# Variants of an antibody Fv against a DUF433 domain-containing protein

The target is a DUF433 domain-containing protein from Bacteroidota.

Target sequence: MDIRDFISADKDTLSGQTVFKGTRVPVESMFDHLEAGIPLNEFLEDFPTVSKEQAIAVLEWANKTLNTKTLDAYYATVA

Starting Fv, numbered sequentially along each chain: VH: QVQLVQSGAEVKKPGASVKVSCKAFGYILTLQYIHWVRQAPGQGLEWVGWINPRYGETNYAQKFQGRVTMTRDTSISTAYMELSRLRSDDTAVYYCARGPSMTSPGSIWGQGTMVTVSS VL: DIQMTQSPSSVSASVGDRVTIACRASESIEKRLNWYQQRPGKAPQLLIYAASRLQSGVPSRFSGSGSGTDFTLTINSLQPEDFATYYCQQGDGLPVTFGGGTKLEIK

Predicted starting complex, target first:
């Protein structure tokens, strides 16, 4: 999966904040909602320019990044 | 039943300041931007700025830079807009709106607060 | 800043008519255009987002189209409750900007 199909840098002056591709909705907003106990379907209803596919892709990418193999590679580069 | 409830009408003299409140109900204030939009009598809609209530970050239209301050108190789910050095052409209805992004005021608007500036 | 030009500034039409309102952006905003309805004495209400997608609860007689710089709002079979002022708003960049509005008067 290429995450760049689902997210992009914000084009305005807000330090290139990461948004869902094609929208101006910050990816962080999804995580903020989930952390607050808001289910994903409720977030998608309130942010209708974000597709379920985009949201799932970001979640899968985050999960894959936290894999043991990925973490080992990360810590190898910082040692 | 998400709603935004604004403070009541204000009458001010030129040179004074006004602070309008916007209390959020039915959602967690920090989860979306609060935009402020005004409308002078018989005129169109004019964006004043937004606040991100989670971080307190703001963005103001250049016309208002230096005269407007947007704040929030998350403990009471309330956003504020303060406009200083008022002039007669600041007379308008001021709306708050909950928006999904920094560029969209969205579907949830307060009822509006009339601010009248007169001698 | 992205300027939004709306036309006409006012239109008079009869119940049952089809009305089209135009909005032009000074630079491409792709499909990041919203339409609002404002009835006298009320806050604006979102009708259409992303150029063509109806907000929940908005009647199907409303439709939006366009991409890039040229956009239209169409009301099919005009109803008495559609007497209002309509605004376009670009959702692409800061500062947020609105069109000048179109006042719809029903004969």
């Amino acid at each position: 999966m290429d995450i760049r199909d689902f997210i992009s840098a914000d084009k305005d002056t807000l330090s290139g904040q990461t948004v869902f591709k094609g929208t101006r909705v910050p990816v962080e907003s999804m995580f903020d909602h989930l952390e607050a106990g808001i289910p994903l379907n409720e977030f998608l209803e309130d942010f209708p320019t974000v597709s379920k596919e985009q949201a799932i892709a970001v979640l899968e990418w985050a999960n894959k990044t936290l894999n043991t193999k990925t973490l080992d590679a990360y810590y190898a580069t910082v040692a | 039943q998400v709603q935004l409830v604004q403070s009541g009408a204000e009458v001010k003299k030129p040179g004074a300041s006004v602070k309008v409140s916007c209390k959020a109900f039915g959602y967690i204030l920090t989860l979306q931007y609060i935009h402020w939009v005004r409308q002078a009598p018989g005129q169109g809609l004019e964006w004043v700025g937004w606040i991100n209530p989670r971080y307190g970050e703001t963005n103001y239209a250049q016309k208002f830079q230096g005269r407007v301050t947007m704040t929030r108190d998350t403990s009471i789910s309330t956003a504020y807009m303060e406009l200083s050095r008022l002039r007669s052409d600041d007379t308008a209805v001021y709306y708050c709106a909950r928006g999904p992004s920094m560029t969209s005021p969205g579907s949830i608007w307060g009822q509006g607060t009339m601010v009248t500036v007169s001698s | 800043d992205i300027q939004m030009t709306q036309s006409p500034s006012s239109v008079s039409a009869s119940v049952g008519d089809r009305v089209t309102i135009a909005c032009r952006a000074s630079e491409s905003i792709e499909k990041r255009l919203n339409w609002y309805q404002q009835r006298p004495g009320k806050a604006p209400q979102l009708l259409i987002y992303a150029a063509s997608r109806l907000q929940s609860g908005v009647p199907s007689r409303f439709s939006g189209s366009g991409s890039g710089t040229d956009f239209t709002l169409t009301i099919n079979s005009l109803q008495p409750e559609d007497f209002a002022t309509y605004y376009c708003q670009q959702g692409d960049g800061l500062p947020v900007t609105f069109g000048g509005g179109t006042k719809l008067e029903i004969k």

All structures and changes in binding described here are computed predictions, not measurements.

## Design 1: light R32F

Light R32, in CDR-L1, hydrogen-bonds to the backbone of target G22 and lies against the like-charged target R24. With phenylalanine, predicted binding is much stronger, and this becomes the working design. The ring covers target G22, T23 and R24, probably improving the fit while relieving charge repulsion.

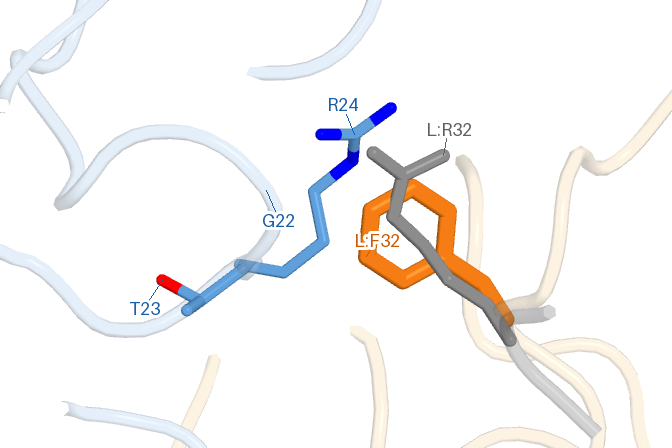
Light R32F beside target G22, T23 and R24, with the old side chain gray, the new one orange and target residues blue. In every panel, a dashed line is a polar contact in that particular model; some don't hold up in repeat predictions, and the text doesn't count them.

## Design 2: light D92A

Light D92, in CDR-L3, holds target R24 through a salt bridge and a backbone hydrogen bond. Alanine leaves predicted binding about the same and is not kept. Only the backbone bond remains, suggesting that the salt bridge adds little.

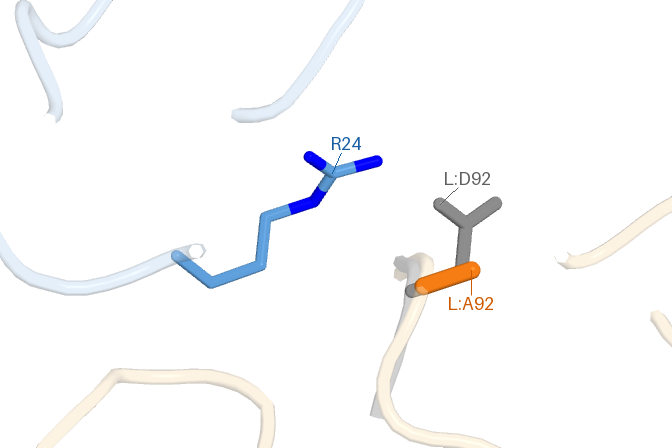
Light D92A beside target R24.

## Design 3: heavy R54K

In CDR-H2, heavy R54 rests on target D32 and forms salt bridges with target D32 and E35. Lysine is predicted to strengthen binding and joins the working design. It preserves the contacts with target D32 but pairs with E28 in place of E35, an arrangement that may better suit this acidic patch.

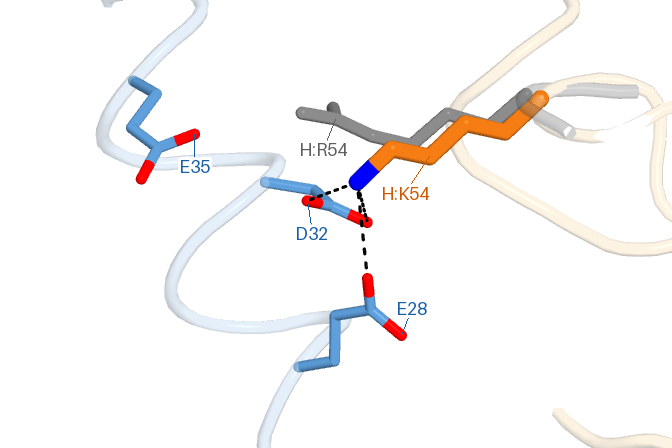
Heavy R54K with target E28, D32 and E35.

## Design 4: light G93S

Light G93, in CDR-L3, only grazes target T13. The predicted effect of serine is neutral, so glycine stays. Serine brushes target K11 and D12, apparently too lightly to matter.

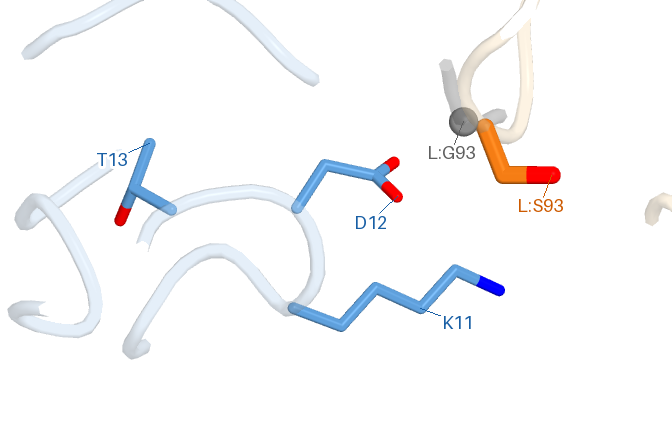
Light G93S near target K11, D12 and T13.

## Design 5: light F32I

Light F32 lies across target G22, T23 and R24. The isoleucine variant is a poorer predicted binder and is set aside. It reaches only target R24, and heavy L31 also loses target A36. A smaller, branched side chain probably cannot cover the loop as a flat ring does.

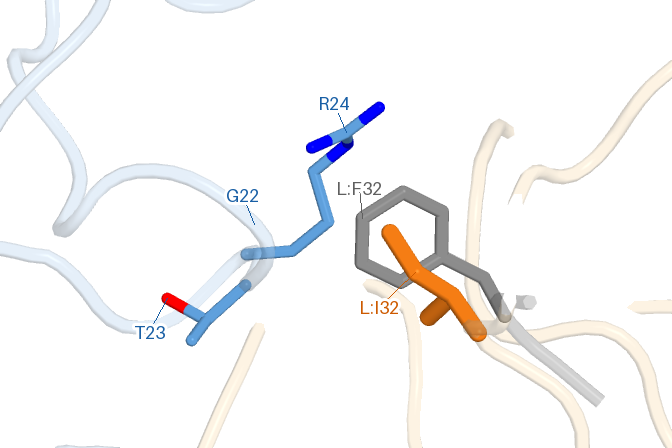
Light F32I with target G22, T23 and R24.

## Design 6: light D92S

Serine replaces light D92, which engages target R24 with both backbone and side chain. Predicted binding is essentially unchanged, and aspartate is retained. Serine keeps the backbone bond and trades the salt bridge for a hydrogen bond, while heavy L31 loses target A36. The charge again appears dispensable.

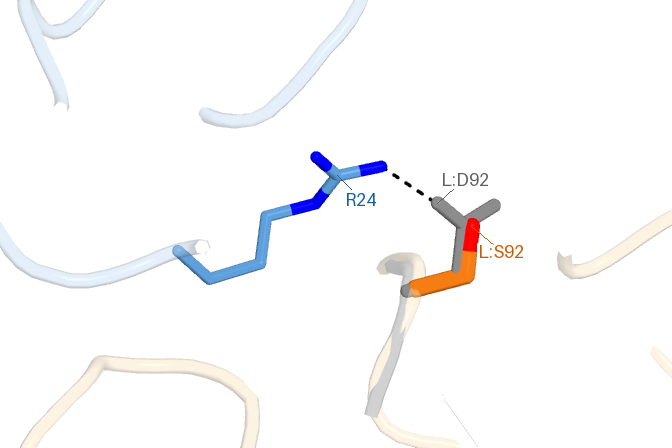
Light D92S next to target R24.

## Design 7: light D92K

This edit reverses the charge of light D92, the salt-bridge partner of target R24. The variant is predicted to bind about equally well and is not adopted. The backbone hydrogen bond persists, as with alanine and serine, which may explain why such different side chains are tolerated.

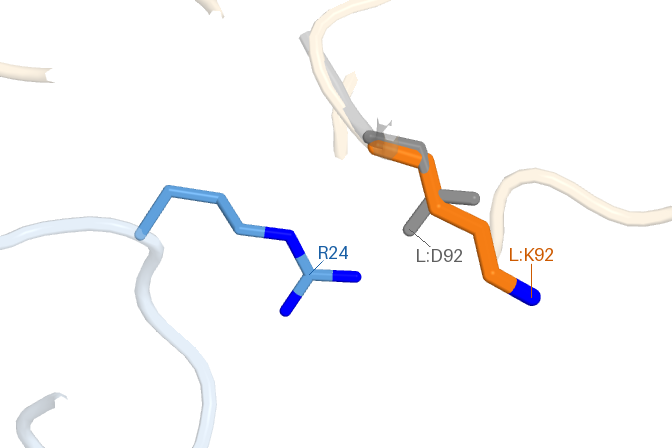
Light D92K with target R24.

## Design 8: heavy L31V

Heavy L31, in CDR-H1, sits against the target's helical residues D32, H33 and A36. Valine is predicted to weaken binding greatly, so leucine stays. Valine touches target H33 and I38, heavy I28 also meets target I38, and heavy K54 switches a salt bridge from target E28 to E35. The shorter side chain may change how the heavy chain seats on the helix.

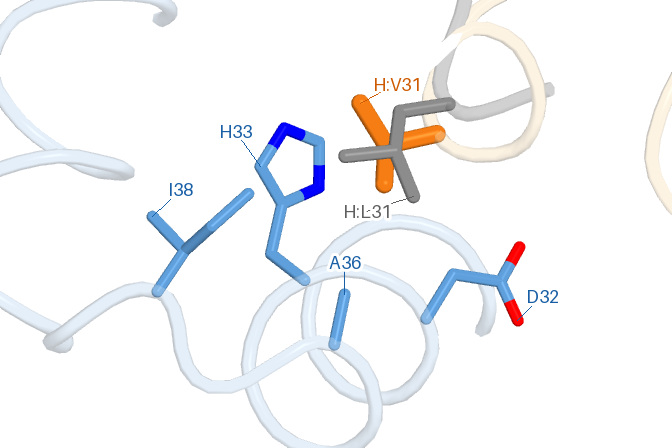
Heavy L31V among target D32, H33, A36 and I38.

## Design 9: heavy M102E

In CDR-H3, heavy M102 contacts target L14 and Q17. Glutamate makes little difference to predicted binding and is not carried forward. It leans on target T13 instead, and heavy L31 loses target A36. This target loop seems to accept more than one kind of contact.

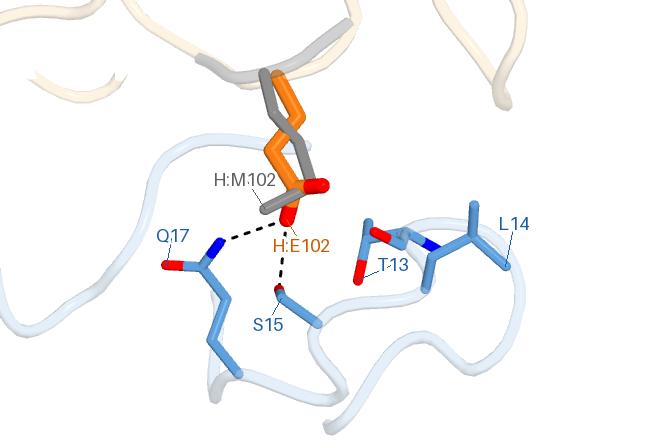
Heavy M102E near target T13, L14, S15 and Q17.

## Design 10: light Y49F

The framework residue light Y49 rests against target P48 and T49. Phenylalanine has a neutral predicted effect, leaving the working design as it is. Both contacts survive, so they probably depend on the ring and not the hydroxyl.

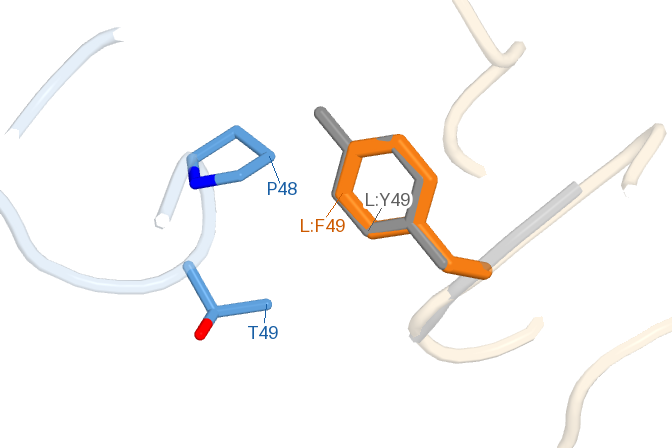
Light Y49F beside target P48 and T49.

## Design 11: light P95S

Light P95, in CDR-L3, has no consistent contact with the target. The serine variant is predicted to bind much worse and is dropped. Serine makes no lasting contact either, but light D92 loses both its backbone bond and its salt bridge to target R24, which heavy T103 now touches. Proline probably holds the loop in the shape that allows the backbone bond.

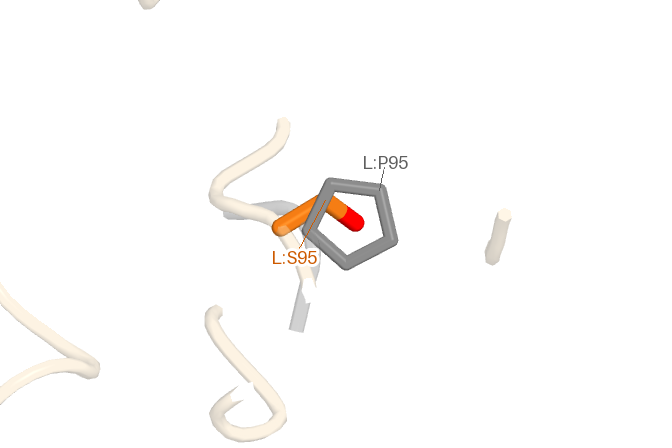
Light P95S, with no target residue close enough to be drawn.

## Design 12: light F32T

Threonine replaces the light F32 ring that spans target G22, T23 and R24. The predicted effect is strongly negative, and phenylalanine remains. Threonine makes no stable contact, and light D92 loses its salt bridge. Heavy M102 moves from target L14 to R24, heavy L31 leaves target A36, and heavy R98 and S101 pick up target D46 and V25, respectively. A small polar residue likely leaves the loop unsupported, letting the interface shift.

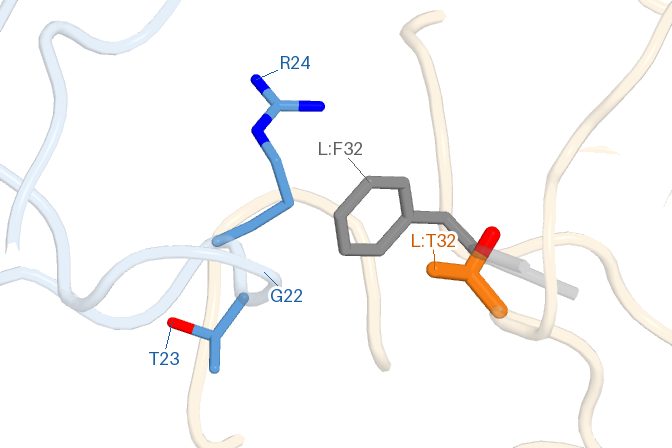
Light F32T with target G22, T23 and R24.

## Design 13: heavy Q32F

Heavy Q32, in CDR-H1, touches target F47. The phenylalanine variant is a better predicted binder and becomes the working design. Its ring meets target H33, D46 and F47, while heavy R98 gains a salt bridge to target D46 and heavy L31 loses target A36. Broader packing against the target's histidine and phenylalanine rings is a plausible reason.

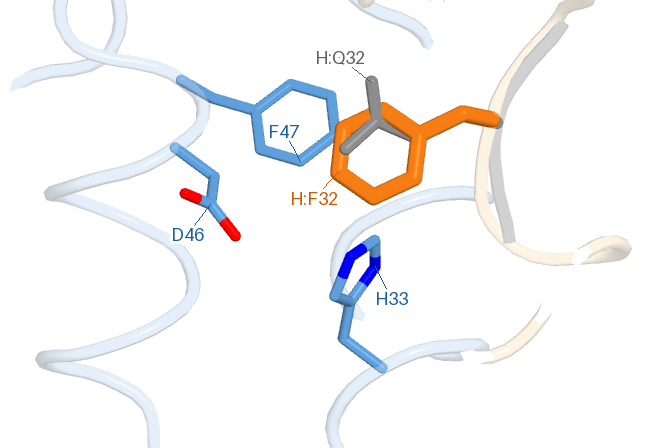
Heavy Q32F among target H33, D46 and F47.

## Design 14: light G93S

With heavy F32 in place, light G93 has no persistent target contact. Predicted binding with serine stays level, and the edit is not kept. Serine skims target K11 and D12, light D92 pairs with target K11, and the light L94 backbone bonds to target D12. Heavy M102 shifts from target L14 to T13. The contacts do not explain why the added bonds bring no gain.

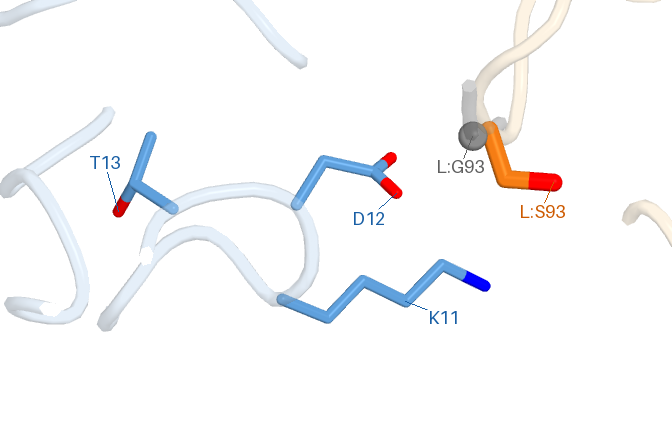
Light G93S alongside target K11, D12 and T13.

## Design 15: heavy T103S

Heavy T103, in CDR-H3, makes glancing contact with target L14 and R24. Serine is predicted to leave binding much the same, so threonine stays. Serine grazes only target R24, and light D92 gains a salt bridge to target K11. The missing methyl group appears unimportant.

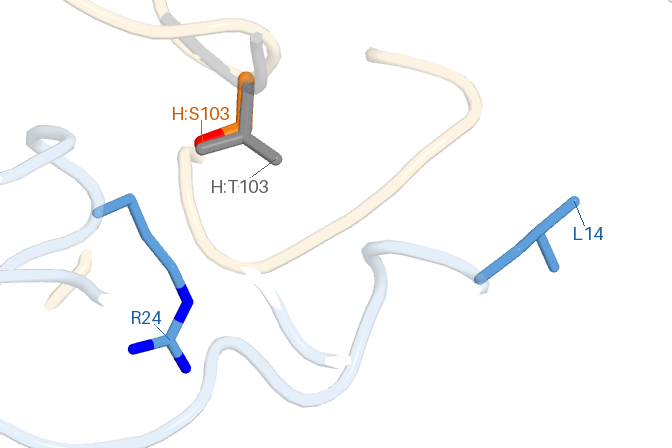
Heavy T103S near target L14 and R24.

## Design 16: heavy Y55K

Heavy Y55, in CDR-H2, lies against target E28 and hydrogen-bonds to it. The lysine variant is a comparable predicted binder and is not adopted. Heavy K55 forms a salt bridge with target E28 as heavy K54 loses its own, so one lysine may simply stand in for the other. Heavy L31 regains target A36.

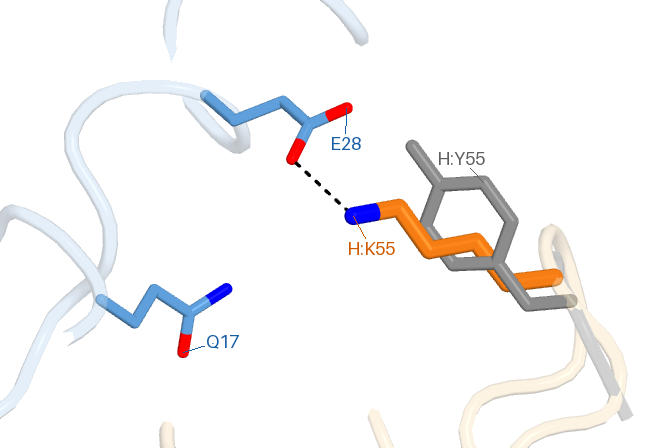
Heavy Y55K with target Q17 and E28.

## Design 17: light Y49F

Light Y49 still contacts target P48 and T49 in the working design that carries heavy F32. Removing its hydroxyl has no clear predicted effect, and tyrosine is retained. Phenylalanine makes the same contacts, again suggesting that the ring suffices.

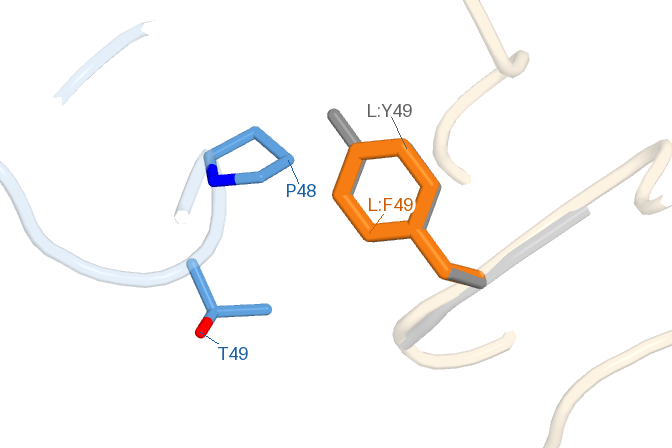
Light Y49F with target P48 and T49.

## Design 18: heavy Y55G

Glycine removes the heavy Y55 side chain, which touches and hydrogen-bonds to target E28. Predicted binding holds steady, and the working design is unchanged. Glycine has no regular target contact, while heavy L31 regains target A36. As with lysine, the result suggests that the tyrosine contributes little overall.

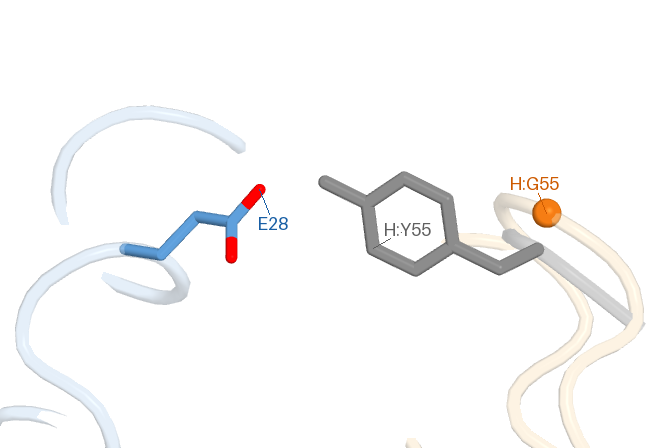
Heavy Y55G near target E28.

## Light R32F, heavy R54K and heavy Q32F together

Design 13, which carries these three edits, is the best of the series. It is predicted to bind much better than the starting Fv, and its interface is modelled with confidence.

Final sequence: VH: QVQLVQSGAEVKKPGASVKVSCKAFGYILTLFYIHWVRQAPGQGLEWVGWINPKYGETNYAQKFQGRVTMTRDTSISTAYMELSRLRSDDTAVYYCARGPSMTSPGSIWGQGTMVTVSS VL: DIQMTQSPSSVSASVGDRVTIACRASESIEKFLNWYQQRPGKAPQLLIYAASRLQSGVPSRFSGSGSGTDFTLTINSLQPEDFATYYCQQGDGLPVTFGGGTKLEIK

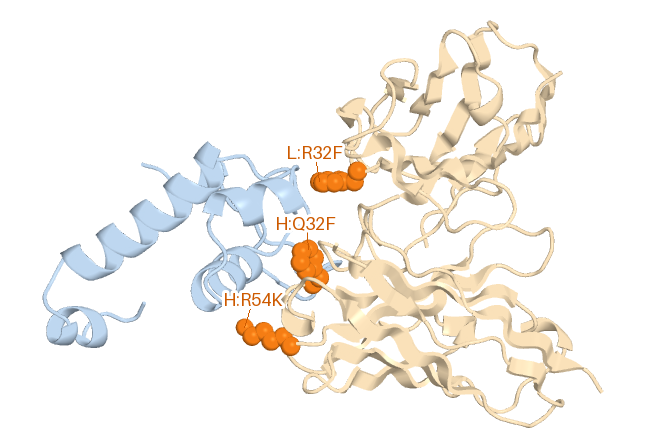
The whole final complex, with the target pale blue, the binder pale orange and the side chains that differ from the start as orange spheres.

The predictions favor aromatic rings at two sites: light F32 across the target G22–R24 loop, and heavy F32 against target H33, D46 and F47. Along the target helix, they prefer leucine to valine at heavy 31, and lysine to arginine at heavy 54, where it pairs with target E28 and D32. They also favor proline at light 95, probably because it positions the light 92 backbone to bond with target R24.

The substitutions tried at light 49, 92 and 93 and at heavy 55, 102 and 103 make little predicted difference, although only aromatic residues are compared at light 49. The predictions argue against arginine or a smaller branched residue at light 32, shortening heavy L31 to valine, and giving up light P95 for serine.